# Shaping an antibody Fv against a cold-shock domain

The target is a CSD domain-containing protein from unclassified Candidatus Omnitrophota: MQVGTISKIFHDGEYGKITTRNGQEAHFHKGCLWNTEFEELKEGQGVEFEIQPSYKGHLAFQIRLYIEEIGI

The starting antibody Fv is: VH: QVQLQESGPGLVKPSETLSLTCSVSGASINDYNWIWIRQPAGKGLEWIGRFYYIEIKEYNPSLRSRVTMSVDTSKNQFSLKLTSVTAADTAVYYCARVGRDKEVGGNYIYWGQGTLVTVSS VL: DIQMTQSPATLSASVGDRVSITCRASQSVRTWLAWYQQKPGKAPKLLIYKASTLASGVPSRFSGSGSGSEFTLTISSLQPDDFAIYYCQQLLSPLLTFGQGTKVEIK

Predicted structure:
């Protein structure tokens, strides 16, 4: 399980990109989302996900919104 | 309107392979998360496996060594194989979808009708 | 794994009673919790999603509450059609887990 930020959303193609905290880039399609709708995604949202190699680089899947707890 | 229909043999012999197919209509199989769940008689629900996007599959660790899921995009179908079955694998098997539906709203499981598979000599 | 524990396991009640079923998660699932109703020989039917939102076509006597790790399904006035098994299920983790079920029976 990794954490990152949605860096780009391509609405017409129903896909997007995630930048990990380590600076790696992964792409995702609408079907890679878990418990969120593609149409509700916004660039800059924090996400949790898994990464798998693919012909187009890294594919992110099991993507869900990540909300970091506020510390004291 | 997404519809799911399970099909396959209702009776399987011990040590053989259980095979089921889920036919999907009303949505592309590429657009949702698709799952298999089973329920032994009088018992709770057990998730078997999940299919994300055409190439990603995840299985329940307790069944992982015996489970394979596959997809046929040309028929808009996905399938389950469970090898080396025993009487403990007798259950109702459901295919299902997870995710939002514009018409109903929210994140939830949409269940197929279910099919009983009996493992018996 | 996120373990889901329901109580009670069996609930005996009469038509018209107010009944409540509790579901507890082993860690926070925020509001990613659903409730299902299952009648004999039928697939489970969605009642409540996002902890408290009533699914389309579900009678208003059903309600859900809670967040984090403790959730309640309430039936305000039990009807004959409501005698069934009820399951909670978390949707936060992709490793899906269900409560063990609560059977609501005629007293």

The site includes a short helix (Lys30 to Cys32), a loop bearing Trp34, Asn35, Thr36, Glu37 and Glu40, and nearby His29, Glu48, Phe61, Gln62 and Arg64. Binder residues are labelled VH or VL and numbered sequentially along each chain; unlabelled residues belong to the target.

Structures and outcomes are computed rather than measured, each effect reflecting how a structure prediction model scores the interface. Every variant is built on and compared with the baseline, the best design so far. The model cannot place the starting Fv reliably, so its contacts are unknown.

## 1. VH N33H and VL S93D

An imidazole replaces an amide in CDR-H1, and CDR-L3 acquires a negative charge. The score is essentially unchanged and the baseline stays. The pose remains uncertain.

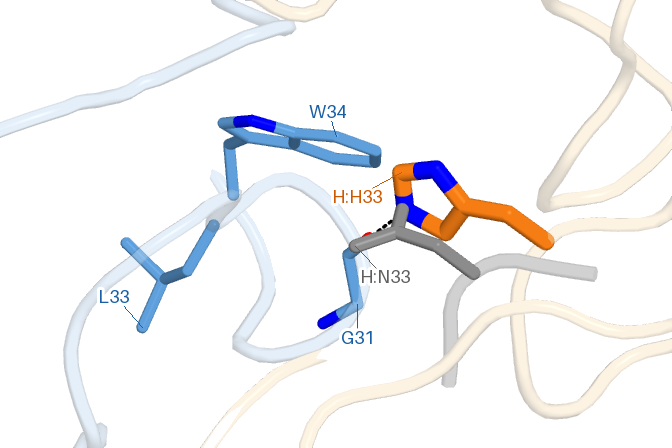
VH N33H near Gly31, Leu33 and Trp34, with the old side chain gray, the new one orange and target residues blue. Each close-up shows one of several predicted models, with close polar atoms joined by dashes; the discussion ignores those that don't recur across predictions.

## 2. VL L91I/P94L

In CDR-L3, a leucine becomes its β-branched isomer and a proline gives way to leucine. The result is a predicted loss. Removing proline may loosen the loop, but no dependable contacts support an explanation.

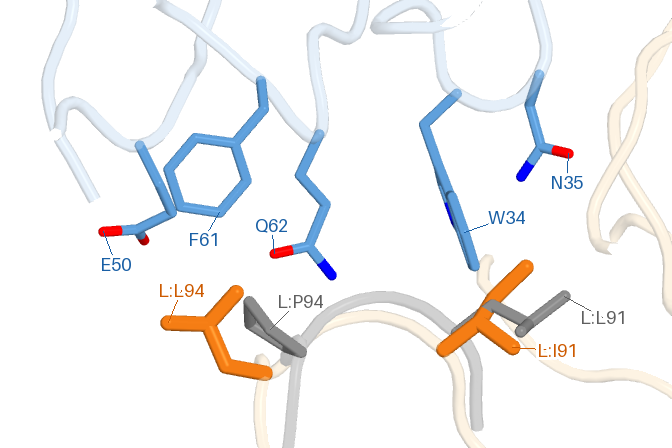
VL L91I/P94L near Trp34, Asn35 and Gln62, with the old binder laid onto the new pose.

## 3. VH Y52F and VL P94D

VH Tyr52 loses its hydroxyl, and aspartate replaces VL Pro94. This variant is inferior by the score. With the pose unresolved, neither mutation can be singled out.

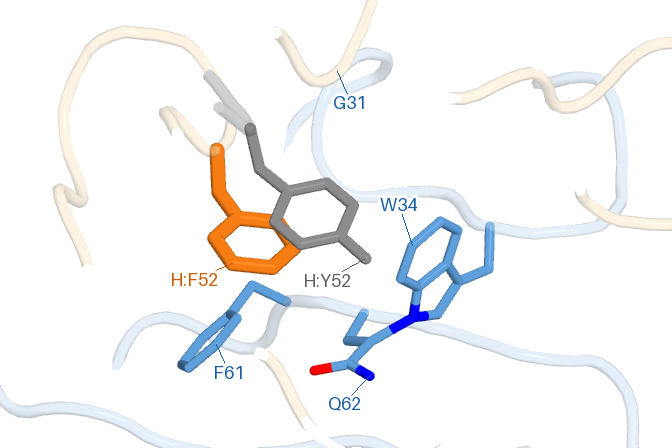
VH Y52F with Gly31, Trp34, Phe61 and Gln62.

## 4. VH Y52L and VL L96V

VH Tyr52 becomes aliphatic, and VL Leu96 is shortened. By the model, binding is less likely. Both side chains offer less surface, though the cause cannot be traced to any contact.

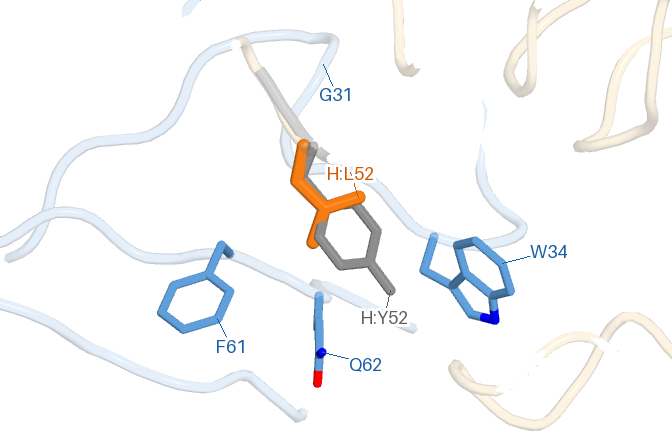
VH Y52L beside Gly31, Trp34, Phe61 and Gln62.

## 5. VL W32Y/S93D

A smaller aromatic in CDR-L1 accompanies the aspartate in CDR-L3. The prediction holds about level, and neither mutation is kept. The Fv still has no settled position.

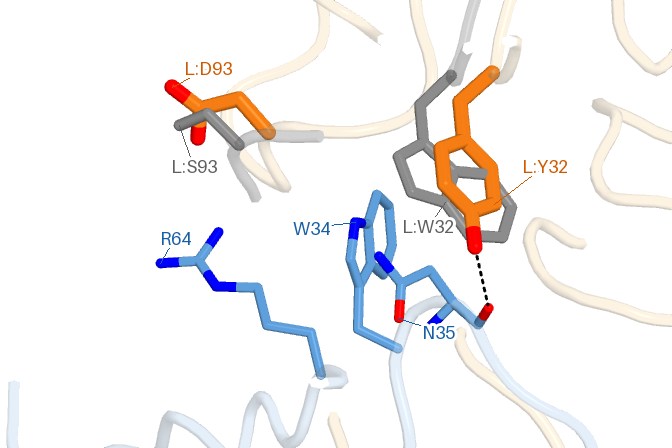
VL W32Y/S93D with Trp34, Asn35 and Arg64.

## 6. VH I56F/E58L

CDR-H2 gains an aromatic ring and loses a charge. The modelled interface deteriorates, for reasons the uncertain pose leaves open. The starting Fv remains the baseline.

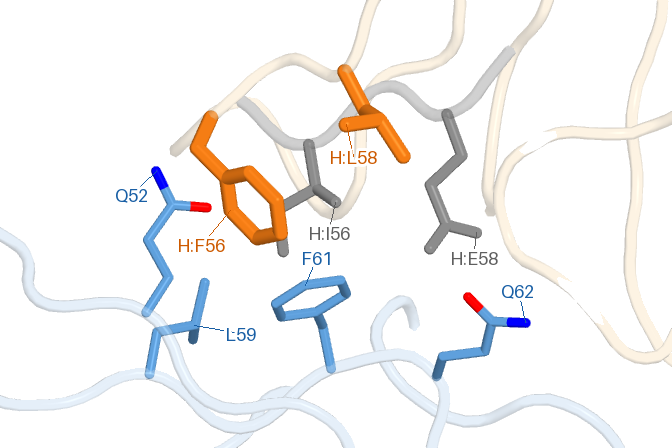
VH I56F/E58L near Gln52, Leu59, Phe61 and Gln62.

## 7. VH R100Y and VL L91N/S93D

Tyrosine replaces an arginine in CDR-H3, while CDR-L3 becomes more polar. The modelled interface improves, and all three mutations carry forward.

A credible pose now emerges. VH Tyr100 lies against Asn35, Thr36 and Glu37, the backbone of VL Asn91 hydrogen-bonds to Trp34 and Asn35, and VL Asp93 grazes Trp34 and Arg64. A flat ring plausibly suits this loop, although the mutations' contributions are not separated.

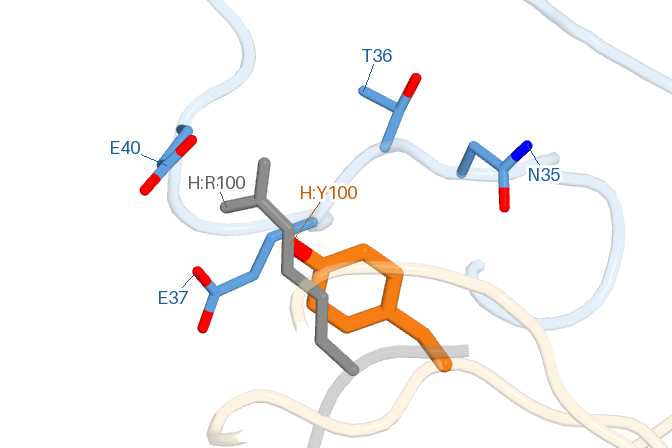
VH R100Y with Asn35, Thr36, Glu37 and Glu40.

## 8. VH N33H/Y53G and VL W32Y/L92Y

In the baseline, VH Asn33 brushes Gly31 and Trp34, while VH Tyr53 hydrogen-bonds to His29 and touches Cys32. VL Trp32 rests on Asn35, and the VL Leu92 backbone bonds to Trp34. Replacing all four brings a predicted gain and a new baseline.

VH His33 bonds to the Gly31 backbone and packs against Trp34. VL Tyr92 adds a hydrogen bond to Glu48 and engages Arg64 through packing and its backbone, while VL Tyr32 still covers Asn35. VH Gly53 makes no lasting contact, but VH Tyr52 leaves Phe61 and Gln62 for His29 and Gly31, and VH Glu55 bonds to His29. Rings that both pack and hydrogen-bond probably help on this partly polar surface.

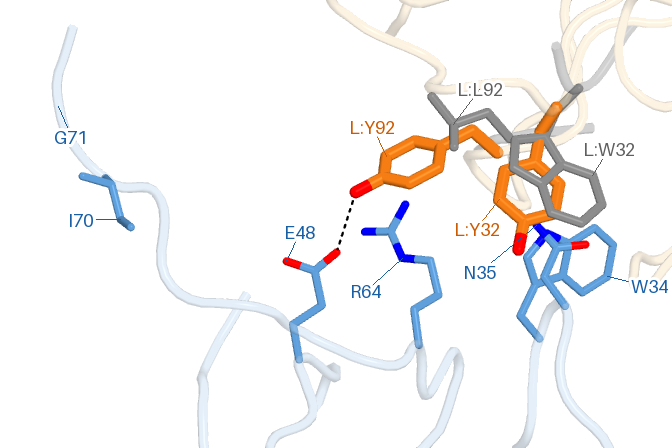
VL W32Y/L92Y with Trp34, Asn35, Glu48 and Arg64.

## 9. VH H33D/Y52W/Y100V and VL D93P

These mutations replace VH His33 at Gly31 and Trp34, VH Tyr52 at His29 and Gly31, VH Tyr100 along Asn35 to Glu37, and the peripheral VL Asp93. The predicted loss is large, and the pose is no longer reliable. Losing two well-placed rings could explain it, as could tryptophan's bulk or proline's constraint.

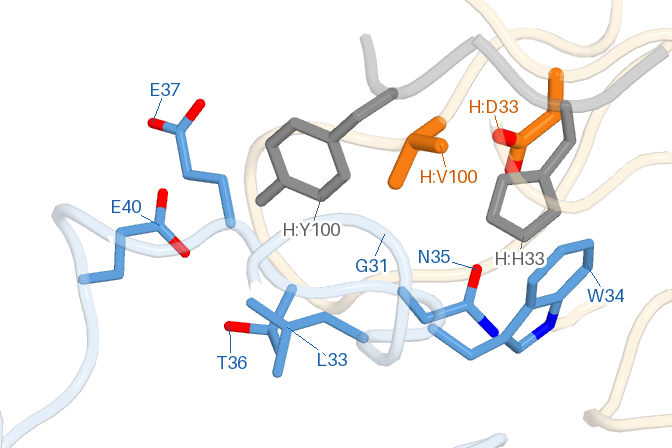
VH H33D/Y100V near Gly31, Trp34 and Glu37, with the variant laid onto the baseline pose.

## 10. VH N107A and VL N91L

VH Asn107 touches Trp34 and hydrogen-bonds with Asn35, and VL Asn91 bonds to both through its backbone. The variant with alanine and leucine is inferior by the score.

VL Leu91 preserves the backbone bonds. VH Ala107 merely rests on Asn35, and the salt bridge from VH Lys102 to Glu37 disappears. Lost polar contacts in CDR-H3 seem the likelier cause.

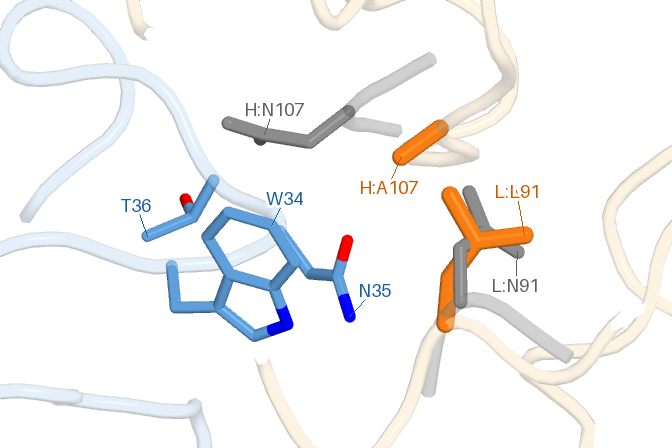
VH N107A and VL N91L with Trp34, Asn35 and Thr36.

## 11. VH Y52F and VL Y32M

VH Tyr52 sits against His29 and Gly31, and VL Tyr32 against Asn35. Exchanging both makes the Fv less likely to bind, by the model.

The replacements keep those contacts. Elsewhere, VH His33 leaves Trp34 and VH Lys102 loses its bridge to Glu37, although VH Asp31 pairs with Lys30. The penalty may therefore be indirect.

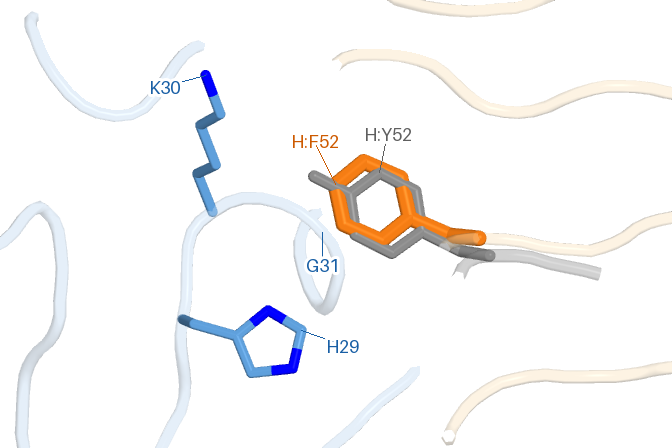
VH Y52F beside His29, Lys30 and Gly31.

## 12. VH H33Q/E58F/Y100M

VH His33 engages Gly31 and Trp34, VH Glu58 skims Phe61 and Gln62, and VH Tyr100 covers Asn35 to Glu37. With all three mutated, the modelled interface deteriorates sharply and the pose becomes uncertain. As in variant 9, the rings at VH 33 and 100 go together, suggesting that at least one is important.

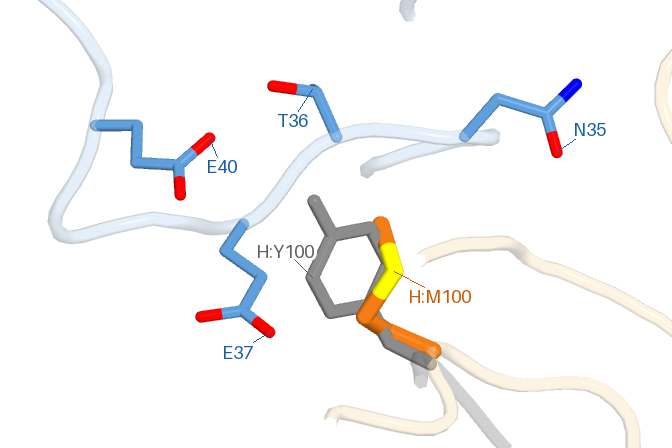
VH Y100M with Asn35, Thr36, Glu37 and Glu40.

## 13. VH Y52V/G106A/N107S and VL Y92L

Beforehand, VH Tyr52 meets His29 and Gly31, VH Gly106 grazes Asn35, VH Asn107 holds Trp34 and Asn35, and VL Tyr92 reaches Trp34, Glu48 and Arg64. A predicted loss follows.

VH Val52 only brushes the helix, and VL Leu92 retains just its backbone bond to Trp34. VH Ala106 stays marginal, while VH Ser107 still bonds to Asn35. The shorter reach of the residues replacing the tyrosines is a reasonable explanation.

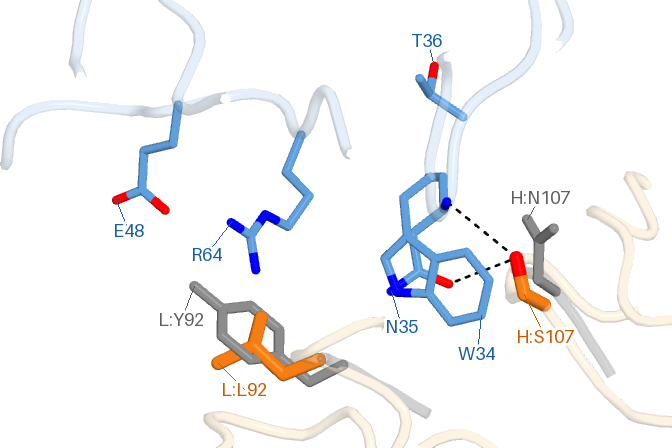
VH N107S and VL Y92L with Trp34, Asn35, Glu48 and Arg64.

## 14. VH G105K and VL L95S

Neither VH Gly105 nor VL Leu95 touches the target consistently. This variant is superior by the score and becomes the baseline.

VH Lys105 forms a salt bridge with Glu40, which VH Tyr100 now also contacts. VH Asn107 trades its contacts with Trp34 and the Asn35 backbone for the Asn35 side chain. Charge complementarity probably contributes, though VL Ser95, still out of contact, could act indirectly.

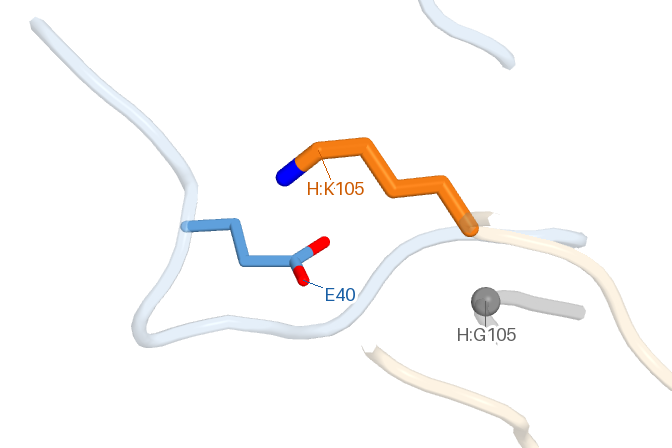
VH G105K with Glu40.

## 15. VH G99V and VL T31S

VH Gly99 and VL Thr31 likewise lack steady target contacts. Binding becomes more likely by the model, and both mutations are kept. The new residues also make no lasting contact, so the interface does not explain the gain. Valine might restrict CDR-H3 beside VH Tyr100.

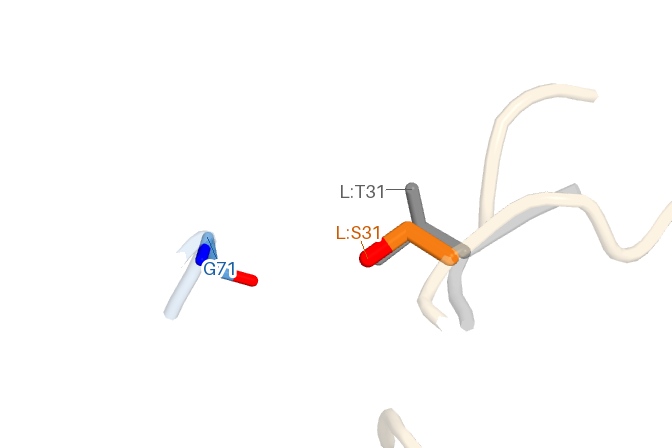
VL T31S with Gly71.

## 16. VH I56M and VL P94A/L96F

VH Ile56 fits against His29, Gly31 and Cys32, VL Pro94 meets Trp34 and Gln62, and VL Leu96 just reaches Trp34. The three mutations give a predicted loss.

VL Ala94 keeps its neighbours and adds a backbone bond to Gln62, and VL Phe96 packs against Trp34. However, VH Met56 moves to Phe61, VH Glu55 loses His29 and Leu59, and VL Tyr92 loses its backbone bond to Arg64. Disruption around His29 may outweigh the additions.

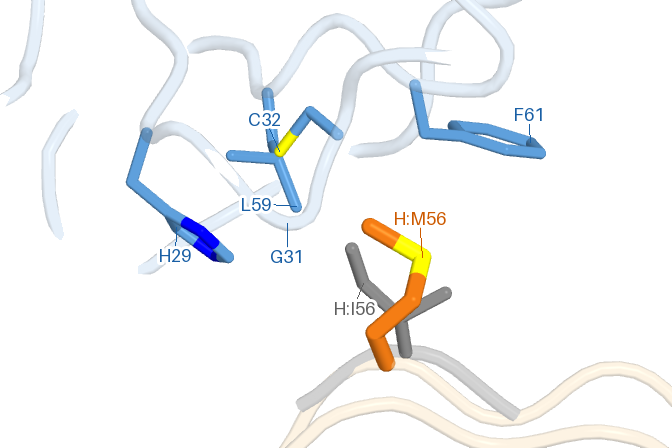
VH I56M with His29, Gly31, Cys32, Leu59 and Phe61.

## 17. VH E55Y/I56H and VL N91W/Y92M

VH Glu55 and VH Ile56 both contact His29, VL Asn91 bonds to Trp34 and Asn35, and VL Tyr92 bonds to Glu48 and Arg64. The variant is far inferior by the score.

VH Tyr55 touches His29 without a hydrogen bond, VH His56 shifts to Phe61, and VL Met92 gives up Glu48. VL Trp91 keeps its backbone bonds and packs against Trp34, but VH Val98 loses that contact. Weakening both flanks of the site probably accounts for the size of the predicted loss.

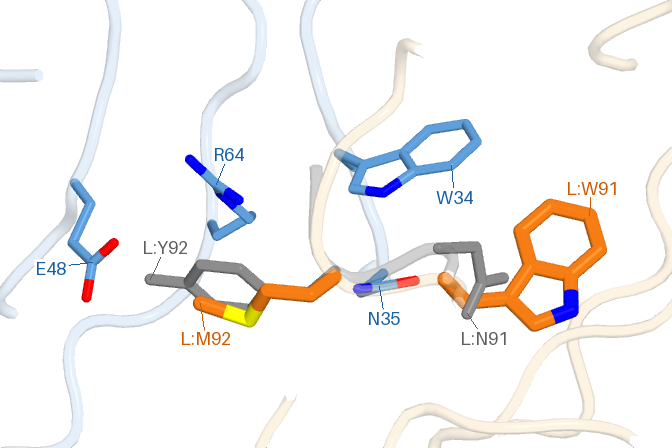
VL N91W/Y92M with Trp34, Asn35, Glu48 and Arg64.

## 18. VL R30K/L96Y

VL Arg30 forms a salt bridge with Glu48 and bonds to the Leu65 backbone, while VL Leu96 lightly touches Trp34. The modelled interface deteriorates when both change.

VL Tyr96 lies against Trp34, but VL Lys30 scarcely reaches Glu48 or Leu65. Charge alone seems insufficient: arginine's broad guanidinium group can span acceptors that lysine's amine cannot.

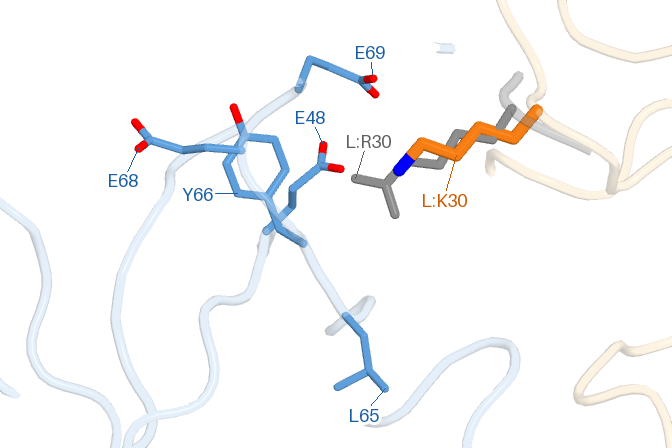
VL R30K with Glu48, Leu65 and Tyr66.

## What the target asks of a binder

The best design is variant 15, far superior to the start by the score and confidently modelled. It carries VH N33H/Y53G/G99V/R100Y/G105K and VL T31S/W32Y/L91N/L92Y/S93D/L95S.

Its sequence is: VH: QVQLQESGPGLVKPSETLSLTCSVSGASINDYHWIWIRQPAGKGLEWIGRFYGIEIKEYNPSLRSRVTMSVDTSKNQFSLKLTSVTAADTAVYYCARVVYDKEVKGNYIYWGQGTLVTVSS VL: DIQMTQSPATLSASVGDRVSITCRASQSVRSYLAWYQQKPGKAPKLLIYKASTLASGVPSRFSGSGSGSEFTLTISSLQPDDFAIYYCQQNYDPSLTFGQGTKVEIK

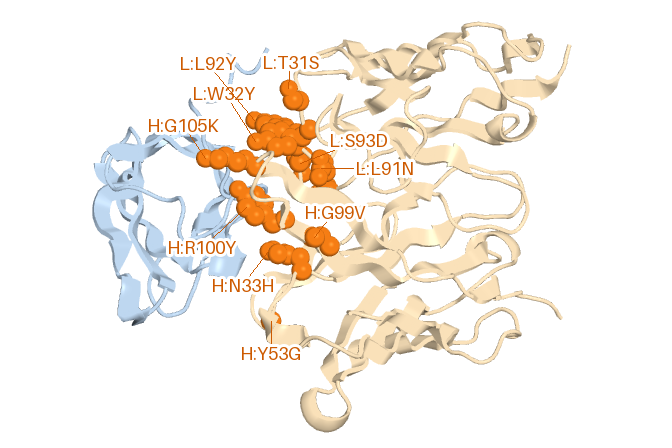
The final complex, with the target pale blue, the binder pale orange and side chains that differ from the start as orange spheres.

At the centre, the predictions favor surrounding Trp34 and Asn35 with both packing and hydrogen bonds. VH His33, VH Arg50, VH Val98 and VL Pro94 flank the tryptophan, while the VH Asn107 amide, the VL Tyr32 ring and the VL Asn91 backbone meet Asn35.

Along acidic Glu37 and Glu40, they favor tyrosine at VH 100 with positive charge nearby. In the final model, VH Lys102 pairs with Glu37 and VH Tyr100 bonds to Glu40; the VH Lys105 bridge is no longer among the main contacts.

Around His29, the preferred set is tyrosine at VH 52, a hydrogen-bonding glutamate at VH 55 and a branched isoleucine at VH 56. Near Glu48 and Arg64, it is arginine at VL 30 and tyrosine at VL 92.

The predictions disfavor removing the VH 33 and 100 rings together, or trading polar contacts on the flanks for more aromatic bulk against Trp34. Because every variant combines mutations, these preferences for individual positions remain inferences.